The starting design is an antibody Fv modelled against a RecX family transcriptional regulator from Staphylococcaceae, possibly a single domain of that protein. All structures and effects described here come from computation, and none has experimental confirmation.

Target: MLKITKLEVQKKNKERLNLFINNEFEMGIDQATYIYFNLRKDLEITKSKLQEIKDYDQYRQALNQAIVYLSHKKRTKYEVEKYLTDKEYGSDLIDRVIEYCQSNKYIDHKDYIESLKNTILKTTDKGTYHFERVANEKGLGHDFV

Starting design: VH: EVQLVQSGAEVKKPGASVKVSCKASGYTFTNFHIHWVRQAPGQGLEWMGRIKPKRGTTNYAQKFQGRVTMTRDTSISTAYMELSRLRSDDTAVYYCARDPFQYWGQGTLVTVSS VL: QSVLTQPPSVSEAPRQRVTISCSGSSSKIERQPIHWYQQLPGKAPKLLIYYNFFRRAGVSDRFSGSKSGTSASLAISGLQSEDEADYYCAAFFSSTSTGVFGGGTKLTVL

Computed backbone of the complex, before any changes:
């Protein structure tokens, strides 16, 4: 059995905590990980449970990176998949991140198509053909019809 | 370095089964999906199915449903593909590949002949 | 059933440009990213292009991908003899968790 001996909010990032086990620093964790597992001082956990905590925290790191990536501009799910793939996150984590982002409207292909249409029409007069070509290149196909 | 190393070539008679192994190294095996793809002599690539190693969840191409079984042993980072009731037209090179399609095994030739 | 159709072969002279087409048989292909693989004789396939037009690290910028509607294309400029290979397009349908390959195209450099 391992014992959580300290949990401490990071000075420079209030959304992260330092986790200490048996009086030694173990890892930084996301605030969401702390909440999800109801972590607290003096909690005793198995090595298996610690691995669950580590796995979930990696998912939260991937999710946070995806949300930051999506905050800069609207993106398709395929752009987010590629982004996380290029950062070498596993396929299982990526699937989970995409599902979360779609369910919570961080990824919305209808909204993406409308933004793309407005941008193309505002900055060019090439019209519908150009819009359809760019949308198809982004893998959106008939989504914009 | 990511590597997928497959078991050696096999010769089988019609009606038999074959089980090809794919040992993964250089990454966390349960984090990535494994696909199986075959290629008959002089023919193109044919997708057979996928296994998600974390839970063992599988999806098979309809053509192989009922004849293919994909499994894994997470303790040795190894995926398996078993094809039963072999026919001569099952003669092919069988590949494993890691999603997202970047890493392929070296291939395993399975010859089915009487 | 085939969902992705490729010409059986293409040929072109050295230093020229060739395109290899990949045509979908249904509207579902319009929404799916297309990936491209090179297969040298006796070798396993190698990923060239993923998600329609992104080159994998280490792939020459002579290779490019595009997609319009149900049709995708792989273009190879500055053809070299080492480009002689079979080329495959592929799609993976997340909704059905199934994959498909095109029939393959043999490229000959004349």
């Amino acid at each position: 059995m391992l014992k959580i001996t300290k949990l401490e909010v990071q000075k420079k990032n209030k959304e992260r905590l330092n986790l200490f086990i048996n009086n030694e620093f173990e890892m930084g964790i996301d605030q969401a990980t702390y909440i999800y597992f109801n972590l607290r001082k003096d909690l005793e956990i198995t090595k298996s449970k610690l691995q669950e905590i580590k796995d979930y925290d990696q998912y939260r790191q991937a999710l946070n990176q995806a949300i930051v990536y999506l905050s800069h501009k609207k993106r398709t799910k395929y752009e987010v998949e590629k982004y996380l793939t290029d950062k070498e996150y596993g396929s299982d984590l990526i699937d989970r991140v995409i599902e979360y982002c779609q369910s919570n409207k961080y990824i919305d292909h209808k909204d993406y198509i409308e933004s793309l249409k407005n941008t193309i029409l505002k900055t060019t007069d090439k019209g519908t053909y150009h819009f359809e070509r760019v949308a198809n290149e982004k893998g959106l196909g008939h989504d914009f019809v | 370095e990511v590597q997928l190393v497959q078991s050696g070539a096999e010769v089988k008679k019609p009606g038999a089964s074959v089980k090809v192994s794919c040992k993964a190294s250089g990454y966390t095996f349960t984090n990535f999906h494994i696909h199986w793809v075959r290629q008959a002599p002089g023919q193109g690539l044919e997708w057979m199915g996928r296994i998600k190693p974390k839970r063992g969840t599988t999806n098979y191409a309809q053509k192989f449903q009922g004849r293919v079984t994909m499994t894994r042993d997470t303790s040795i980072s190894t995926a398996y593909m078993e094809l039963s009731r072999l026919r001569s037209d099952d003669t092919a090179v069988y590949y494993c590949a890691r999603d997202p399609f970047q890493y392929w095994g070296q291939g395993t030739l399975v010859t089915v002949s009487s | 059933q085939s969902v992705l159709t490729q010409p059986p072969s293409v040929s072109e002279a050295p230093r020229q440009r060739v395109t290899i087409s990949c045509s979908g048989s249904s509207s579902k292909i319009e929404r799916q990213p297309i990936h491209w693989y090179q297969q040298l004789p006796g070798k396993a396939p190698k990923l060239l292009i993923y998600y329609n037009f992104f080159r994998r690290a280490g792939v020459s910028d002579r290779f490019s991908g595009s997609k319009s509607g149900t049709s995708a294309s792989l273009a190879i400029s500055g053809l070299q003899s080492e480009d002689e290979a079979d080329y495959y397009c592929a799609a993976f349908f997340s909704s059905t968790s199934t994959g498909v390959f095109g029939g393959g195209t043999k490229l000959t450099v004349l």

Numbering is sequential along each chain; binder residues are marked VH or VL, and unmarked residues belong to the target. VH lies over the Tyr89–Gly90 loop and the helix beginning at Ser91 and Asp92. VL covers the helical face from Tyr78 to Asp86 and reaches a second patch between Glu137 and Asp143. Each candidate is built on, and compared with, the best design so far, called the template.

The first candidate carries VL p.Glu30Gly in CDR-L1, where the glutamate packs against Gly141 and His142, hydrogen bonding to His142 and, through its backbone, to Gly141. There is reason to expect that this makes binding stronger, and the candidate becomes the template. The glycine has no steady contact, but VL Arg31 now packs on Asn136, VL Lys67 on Glu137 and VH Asp99 on Ser91. Removing the side chain may let the binder settle more favorably.

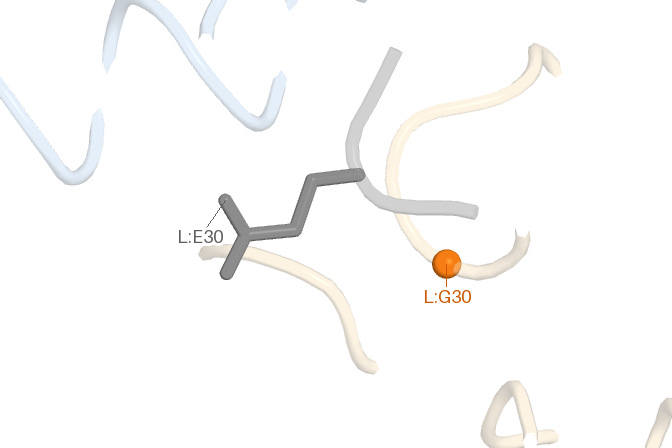
VL p.Glu30Gly, with the old side chain in gray, the new residue in orange and no target residue (otherwise blue) near enough to draw. Throughout, dashed lines are the polar contacts of just the one model drawn; only those that persist from model to model count as bonds in the text.

VH p.Asp99Glu/VL p.Pro33Asp alters a CDR-H3 aspartate resting on Ser91 and a CDR-L1 proline resting on Tyr78. The variant's predicted affinity decreases sharply. No reliable pose emerges, so the cause is uncertain: the longer acid may crowd Ser91, or a charge may suit the aromatic ring poorly.

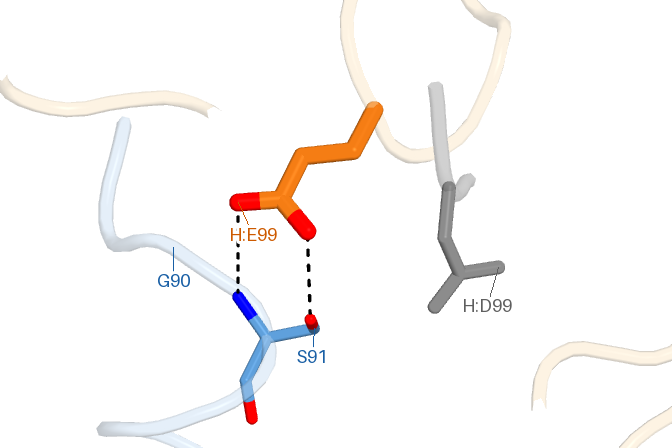
VH p.Asp99Glu with target Gly90 and Ser91.

VL p.Pro33Trp/p.Ser94His replaces the same proline and a CDR-L3 serine that hydrogen bonds to Lys77. Should the binder carry both, its affinity is expected to fall steeply. Its position on the target becomes uncertain. Both new side chains are larger, which suggests crowding, although neither is tested alone.

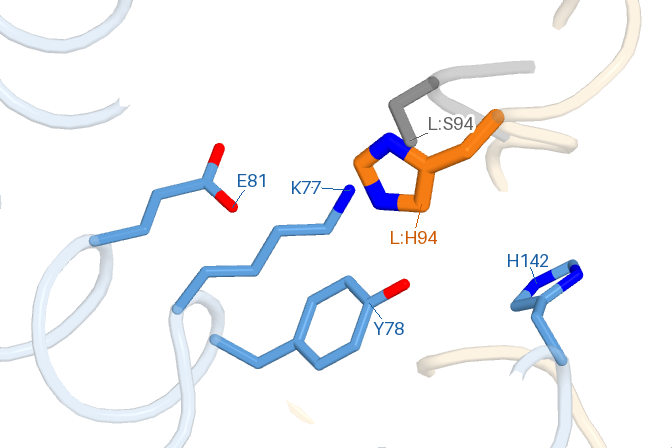
VL p.Ser94His with target Lys77, Tyr78, Glu81 and His142.

In CDR-L2, VL p.Tyr51Asp/p.Phe54Asp exchanges two rings that pack on Lys82; the tyrosine also touches Tyr78 and hydrogen bonds to Glu81. Modelled binding drops heavily, with no dependable placement. Acids might seem suited to a lysine, but they probably sacrifice packing along its aliphatic stem and bring negative charge near Glu81 and Asp86.

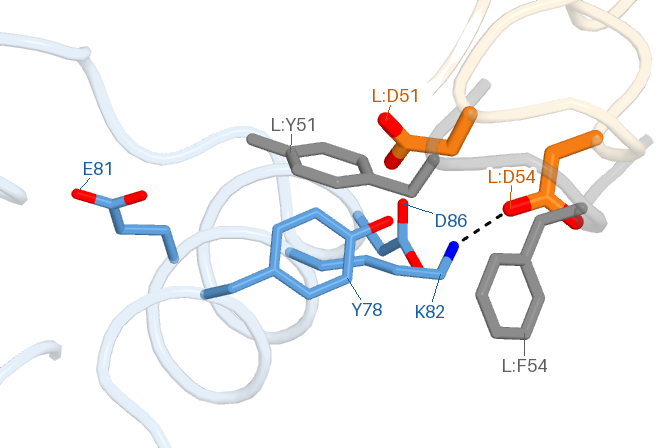
VL p.Tyr51Asp/p.Phe54Asp with target Tyr78, Glu81, Lys82 and Asp86.

VL p.Pro33Leu/p.Tyr51Asn changes two residues that share Tyr78 as a packing partner. The pair leaves a much weaker predicted binder whose pose is unresolved. Asparagine is presumably too short to reproduce the tyrosine's reach across Tyr78, Glu81 and Lys82, though the leucine could also be responsible.

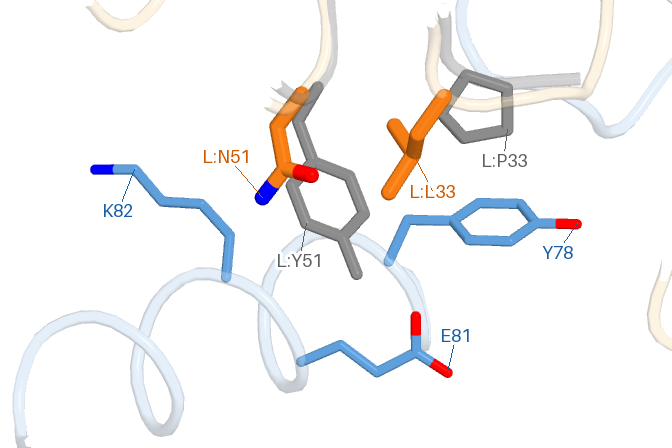
VL p.Pro33Leu/p.Tyr51Asn, overlaid on the template's pose, with target Tyr78, Glu81 and Lys82.

VH p.His33Thr/VL p.Arg56Leu combines a CDR-H1 position that engages Ser91 and hydrogen bonds to Asp92 with a CDR-L2 position lacking steady contacts. Binding is expected to be far weaker, and the complex cannot be placed with confidence. Threonine may fail to reach Asp92, but an indirect effect of losing the arginine cannot be excluded.

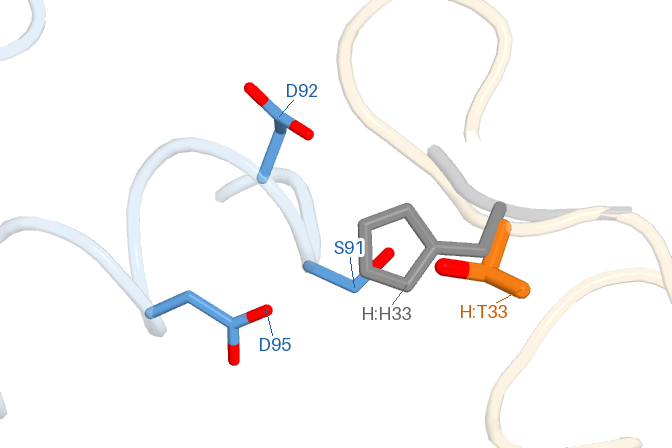
VH p.His33Thr, overlaid on the template's pose, with target Ser91, Asp92 and Asp95.

VL p.Arg31Ser/p.Gln32His acts in CDR-L1, where the arginine lies against Asn136, Gly139 and Gly141 and the glutamine grazes Tyr78. Predicted affinity increases, and both substitutions enter the template. VL Ser31 makes a backbone hydrogen bond with Tyr78, while VL His32 only brushes Tyr78 and Gly139. VL Gly30 gains a backbone bond to Gly141, and VL Lys67 leaves Glu137. A less bulky loop may allow a closer main-chain approach, although the two effects cannot be separated.

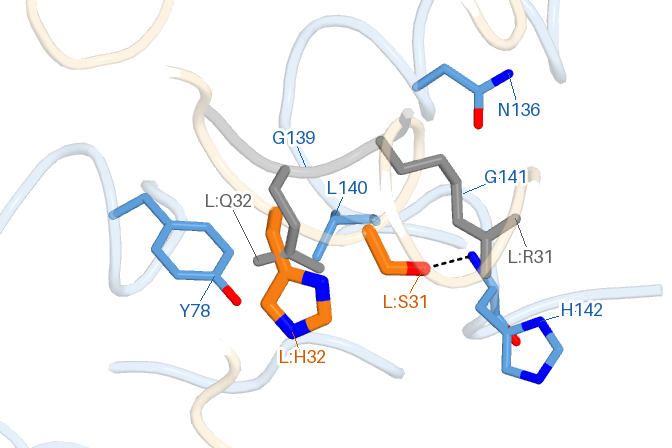
VL p.Arg31Ser/p.Gln32His with target Tyr78, Asn136, Gly139, Gly141 and His142.

VL p.Pro33Ala changes only the proline packed on Tyr78. With this substitution, affinity is predicted to fall substantially. The alanine still packs there and adds a backbone hydrogen bond, but the pose shifts. VH Asn31 and VH His33 lose their backbone bonds to the Ser91–Asp92 segment, while VH Phe32 and VH Arg98 gain Glu88. The cost may lie in this repositioning, since the local contacts do not explain it.

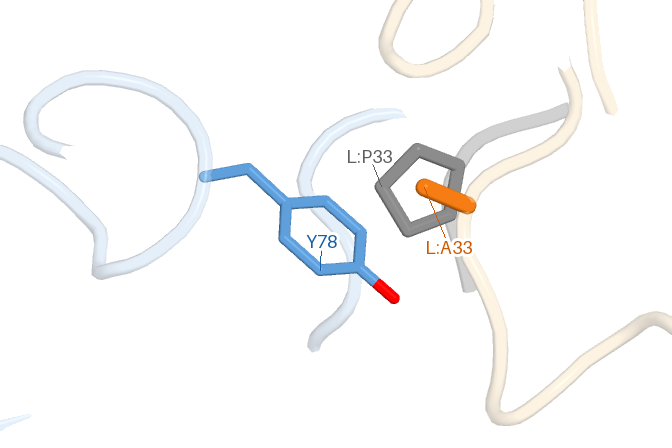
VL p.Pro33Ala with target Tyr78.

VH p.Pro100Ile/VL p.Tyr51Ala replaces the CDR-H3 proline on Thr85 and the tyrosine spanning Tyr78, Glu81 and Lys82. Computed binding drops markedly, and no convincing pose is found. Alanine offers neither ring nor hydroxyl, a plausible cause, though the isoleucine's share is unknown.

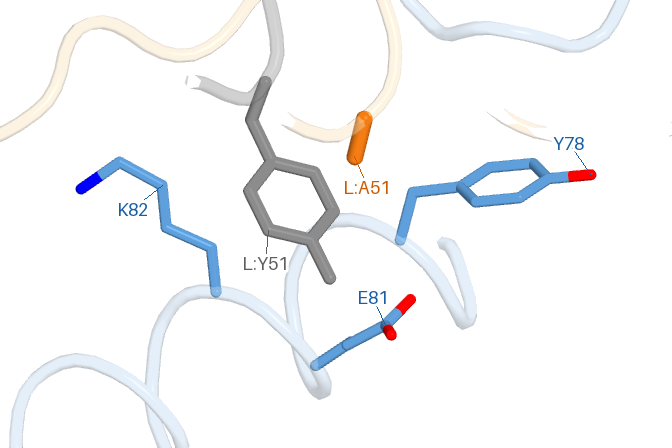
VL p.Tyr51Ala with target Tyr78, Glu81 and Lys82.

VH p.Pro100Arg/VL p.Phe54Tyr revisits the proline on Thr85, together with the phenylalanine on Lys82. The pair yields a stronger predicted binder and is carried forward. VH Arg100 forms salt bridges with Glu81 and Asp95 and a hydrogen bond with Ser91, while VL Tyr54 preserves the packing on Lys82. VH Lys52 gains a salt bridge to Asp92 and VH Phe32 packs on Glu88, although VH Asn31 and VH His33 give up their backbone bonds. A long cation linking acids on two helices is the likelier contributor, but it is not tested alone.

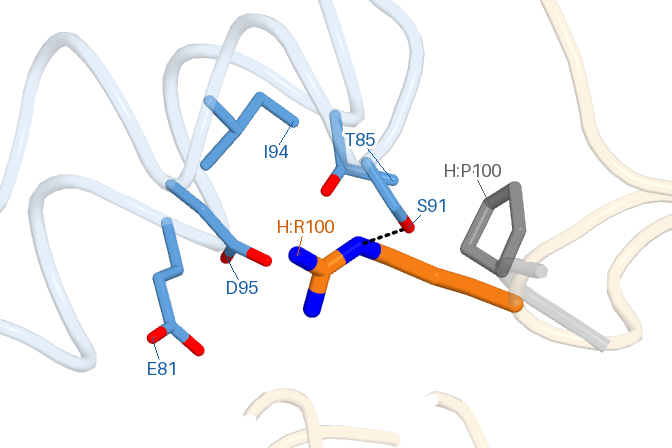
VH p.Pro100Arg with target Glu81, Thr85, Ser91, Ile94 and Asp95.

VH p.Thr57Asp/VL p.Phe53Lys changes a CDR-H2 threonine without steady contacts and a CDR-L2 phenylalanine packed on Glu137. Binding is expected to be neither stronger nor weaker, so the template stands. The aspartate stays clear of the target, and the lysine lies near the like charge of Lys138 without pairing with Glu137. The ring therefore seems dispensable in this combination.

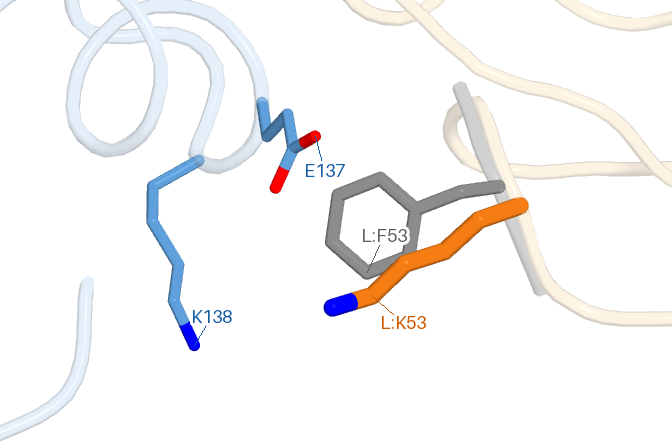
VL p.Phe53Lys with target Glu137 and Lys138.

In CDR-H1, VH p.Asn31Asp/p.Phe32Arg replaces an asparagine now hydrogen bonded to Gln58 and a ring covering Glu88, Tyr89 and Gly90. Predicted affinity decreases greatly. The aspartate makes only glancing contacts, including one with the acidic Asp92, while the arginine bonds to the backbone of Glu88 and Tyr89 and packs on Gly90. VH Lys52 and VH Asp99 also lose packing. The new polar bonds apparently cannot compensate for the lost ring, the added acid, or both.

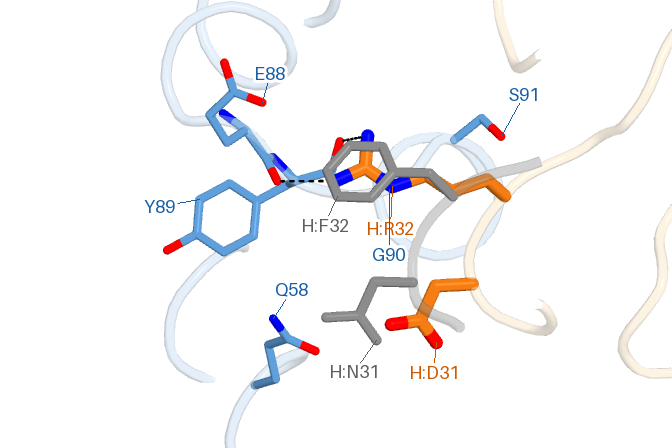
VH p.Asn31Asp/p.Phe32Arg with target Gln58, Glu88, Tyr89, Gly90 and Ser91.

VH p.His33Asn substitutes the histidine that packs on and hydrogen bonds to Asp92. Should the binder carry it, affinity is predicted to hold steady, and the histidine is retained. Asparagine keeps the hydrogen bond, VL Ser97 adds another to Asp92, and VH Arg100 trades its bond to Ser91 for packing. A donor that reaches Asp92 may matter more than the ring, which also fits the earlier threonine result.

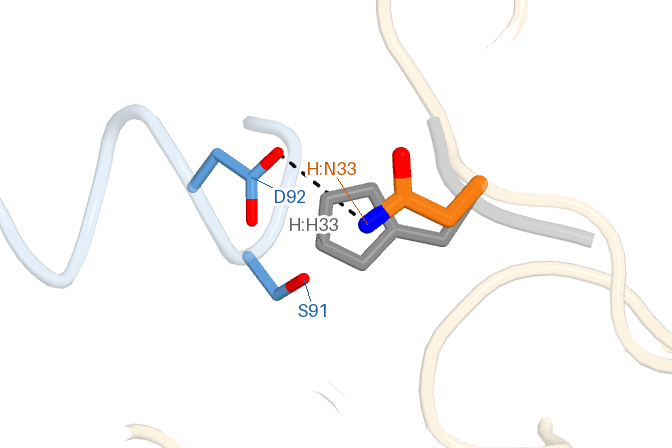
VH p.His33Asn with target Ser91 and Asp92.

VH p.Arg98Tyr/VL p.Tyr51Glu replaces the CDR-H3 arginine paired with Glu88 and the tyrosine lying across Tyr78, Glu81 and Lys82. Modelled binding drops severely. The binder adopts a different pose, in which VH Tyr98 has no steady partner and VL Glu51 pairs with Lys82 but approaches Asp86. One new salt bridge seems a poor return for the lost bridge, lost packing and added repulsion.

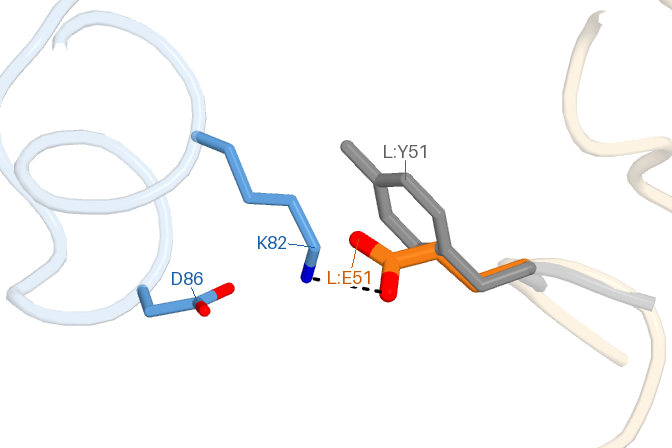
VL p.Tyr51Glu, with the template overlaid on the new pose, beside target Lys82 and Asp86.

VL p.Pro33Gly removes the side chain resting on Tyr78. This leaves an about equally good predicted binder, and the proline stays. Glycine scarcely meets Tyr78, and VL Tyr51 loses that contact too, but VL Tyr50 and VL Tyr51 gain Thr85 and VL Ser31 bonds to Lys77. These gains may offset the losses. Alanine was tried on an earlier template, and the contacts do not settle why it fares so differently.

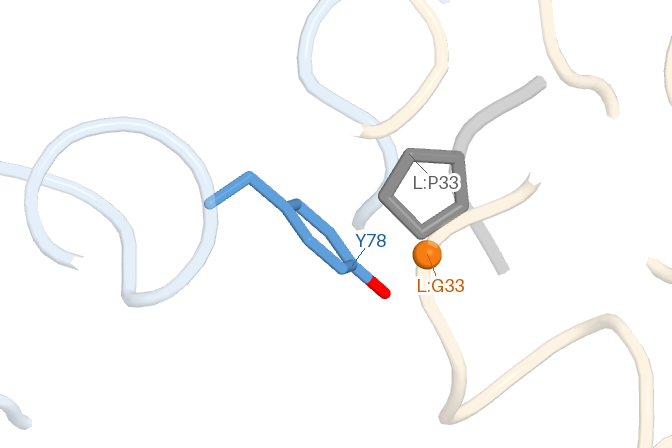
VL p.Pro33Gly with target Tyr78.

VH p.Tyr103Arg/VL p.Tyr54Arg exchanges a CDR-H3 tyrosine at the fringe of Glu88 and the tyrosine packed on Lys82. There is reason to expect weaker binding, so neither is kept. VH Arg103 finds no steady partner, whereas VL Arg54 forms a salt bridge with Asp86. The pose shifts, restoring the backbone bonds of VH Asn31 but separating VH Lys52 from Asp92 and VH Phe32 from Glu88. These losses, with that of the ring on Lys82, probably outweigh the gains.

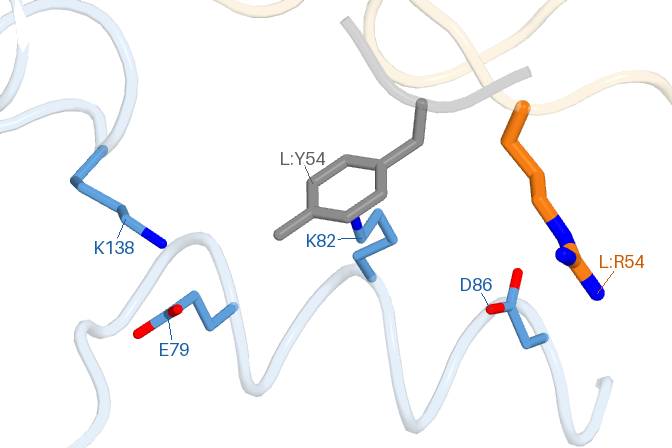
VL p.Tyr54Arg with target Glu79, Lys82, Asp86 and Lys138.

The best design overall thus carries VH p.Pro100Arg and VL p.Glu30Gly/p.Arg31Ser/p.Gln32His/p.Phe54Tyr. Its predicted binding is far better than that of the starting design, with moderate confidence in the modelled interface.

Final design: VH: EVQLVQSGAEVKKPGASVKVSCKASGYTFTNFHIHWVRQAPGQGLEWMGRIKPKRGTTNYAQKFQGRVTMTRDTSISTAYMELSRLRSDDTAVYYCARDRFQYWGQGTLVTVSS VL: QSVLTQPPSVSEAPRQRVTISCSGSSSKIGSHPIHWYQQLPGKAPKLLIYYNFYRRAGVSDRFSGSKSGTSASLAISGLQSEDEADYYCAAFFSSTSTGVFGGGTKLTVL

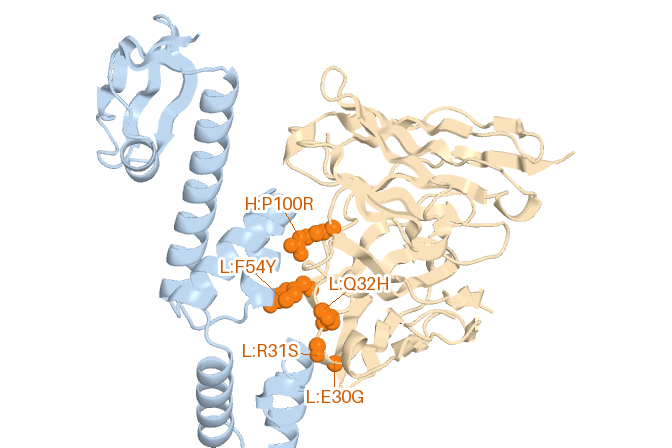
The final complex, with the target in pale blue, the binder in pale orange and the side chains that differ from the start as orange spheres.

Against this target, the predictions favor long basic side chains facing its acids: VH Arg100 between Glu81 and Asp95, VH Arg98 at Glu88, VH Lys52 at Asp92 and VH Lys54 at Asp55. Around Ser91 and Asp92 they favor keeping VH Asp99 and a donor, histidine or asparagine, at VH 33. Aromatic rings suit the remaining core, with VH Phe32 over the Glu88–Gly90 loop and VL Tyr50, VL Tyr51 and either phenylalanine or tyrosine at VL 54 around Lys82. Every candidate lacking VL Tyr51 fares far worse, although each also carries a second substitution. CDR-L1 appears best with small residues at VL 30 and 31 and with proline, or on the final template glycine, at VL 33. The predictions argue against adding bulk beside Tyr78, placing acids near Glu81 and Asp86, and trading the rings on Lys82 for charged side chains, even where a new salt bridge results.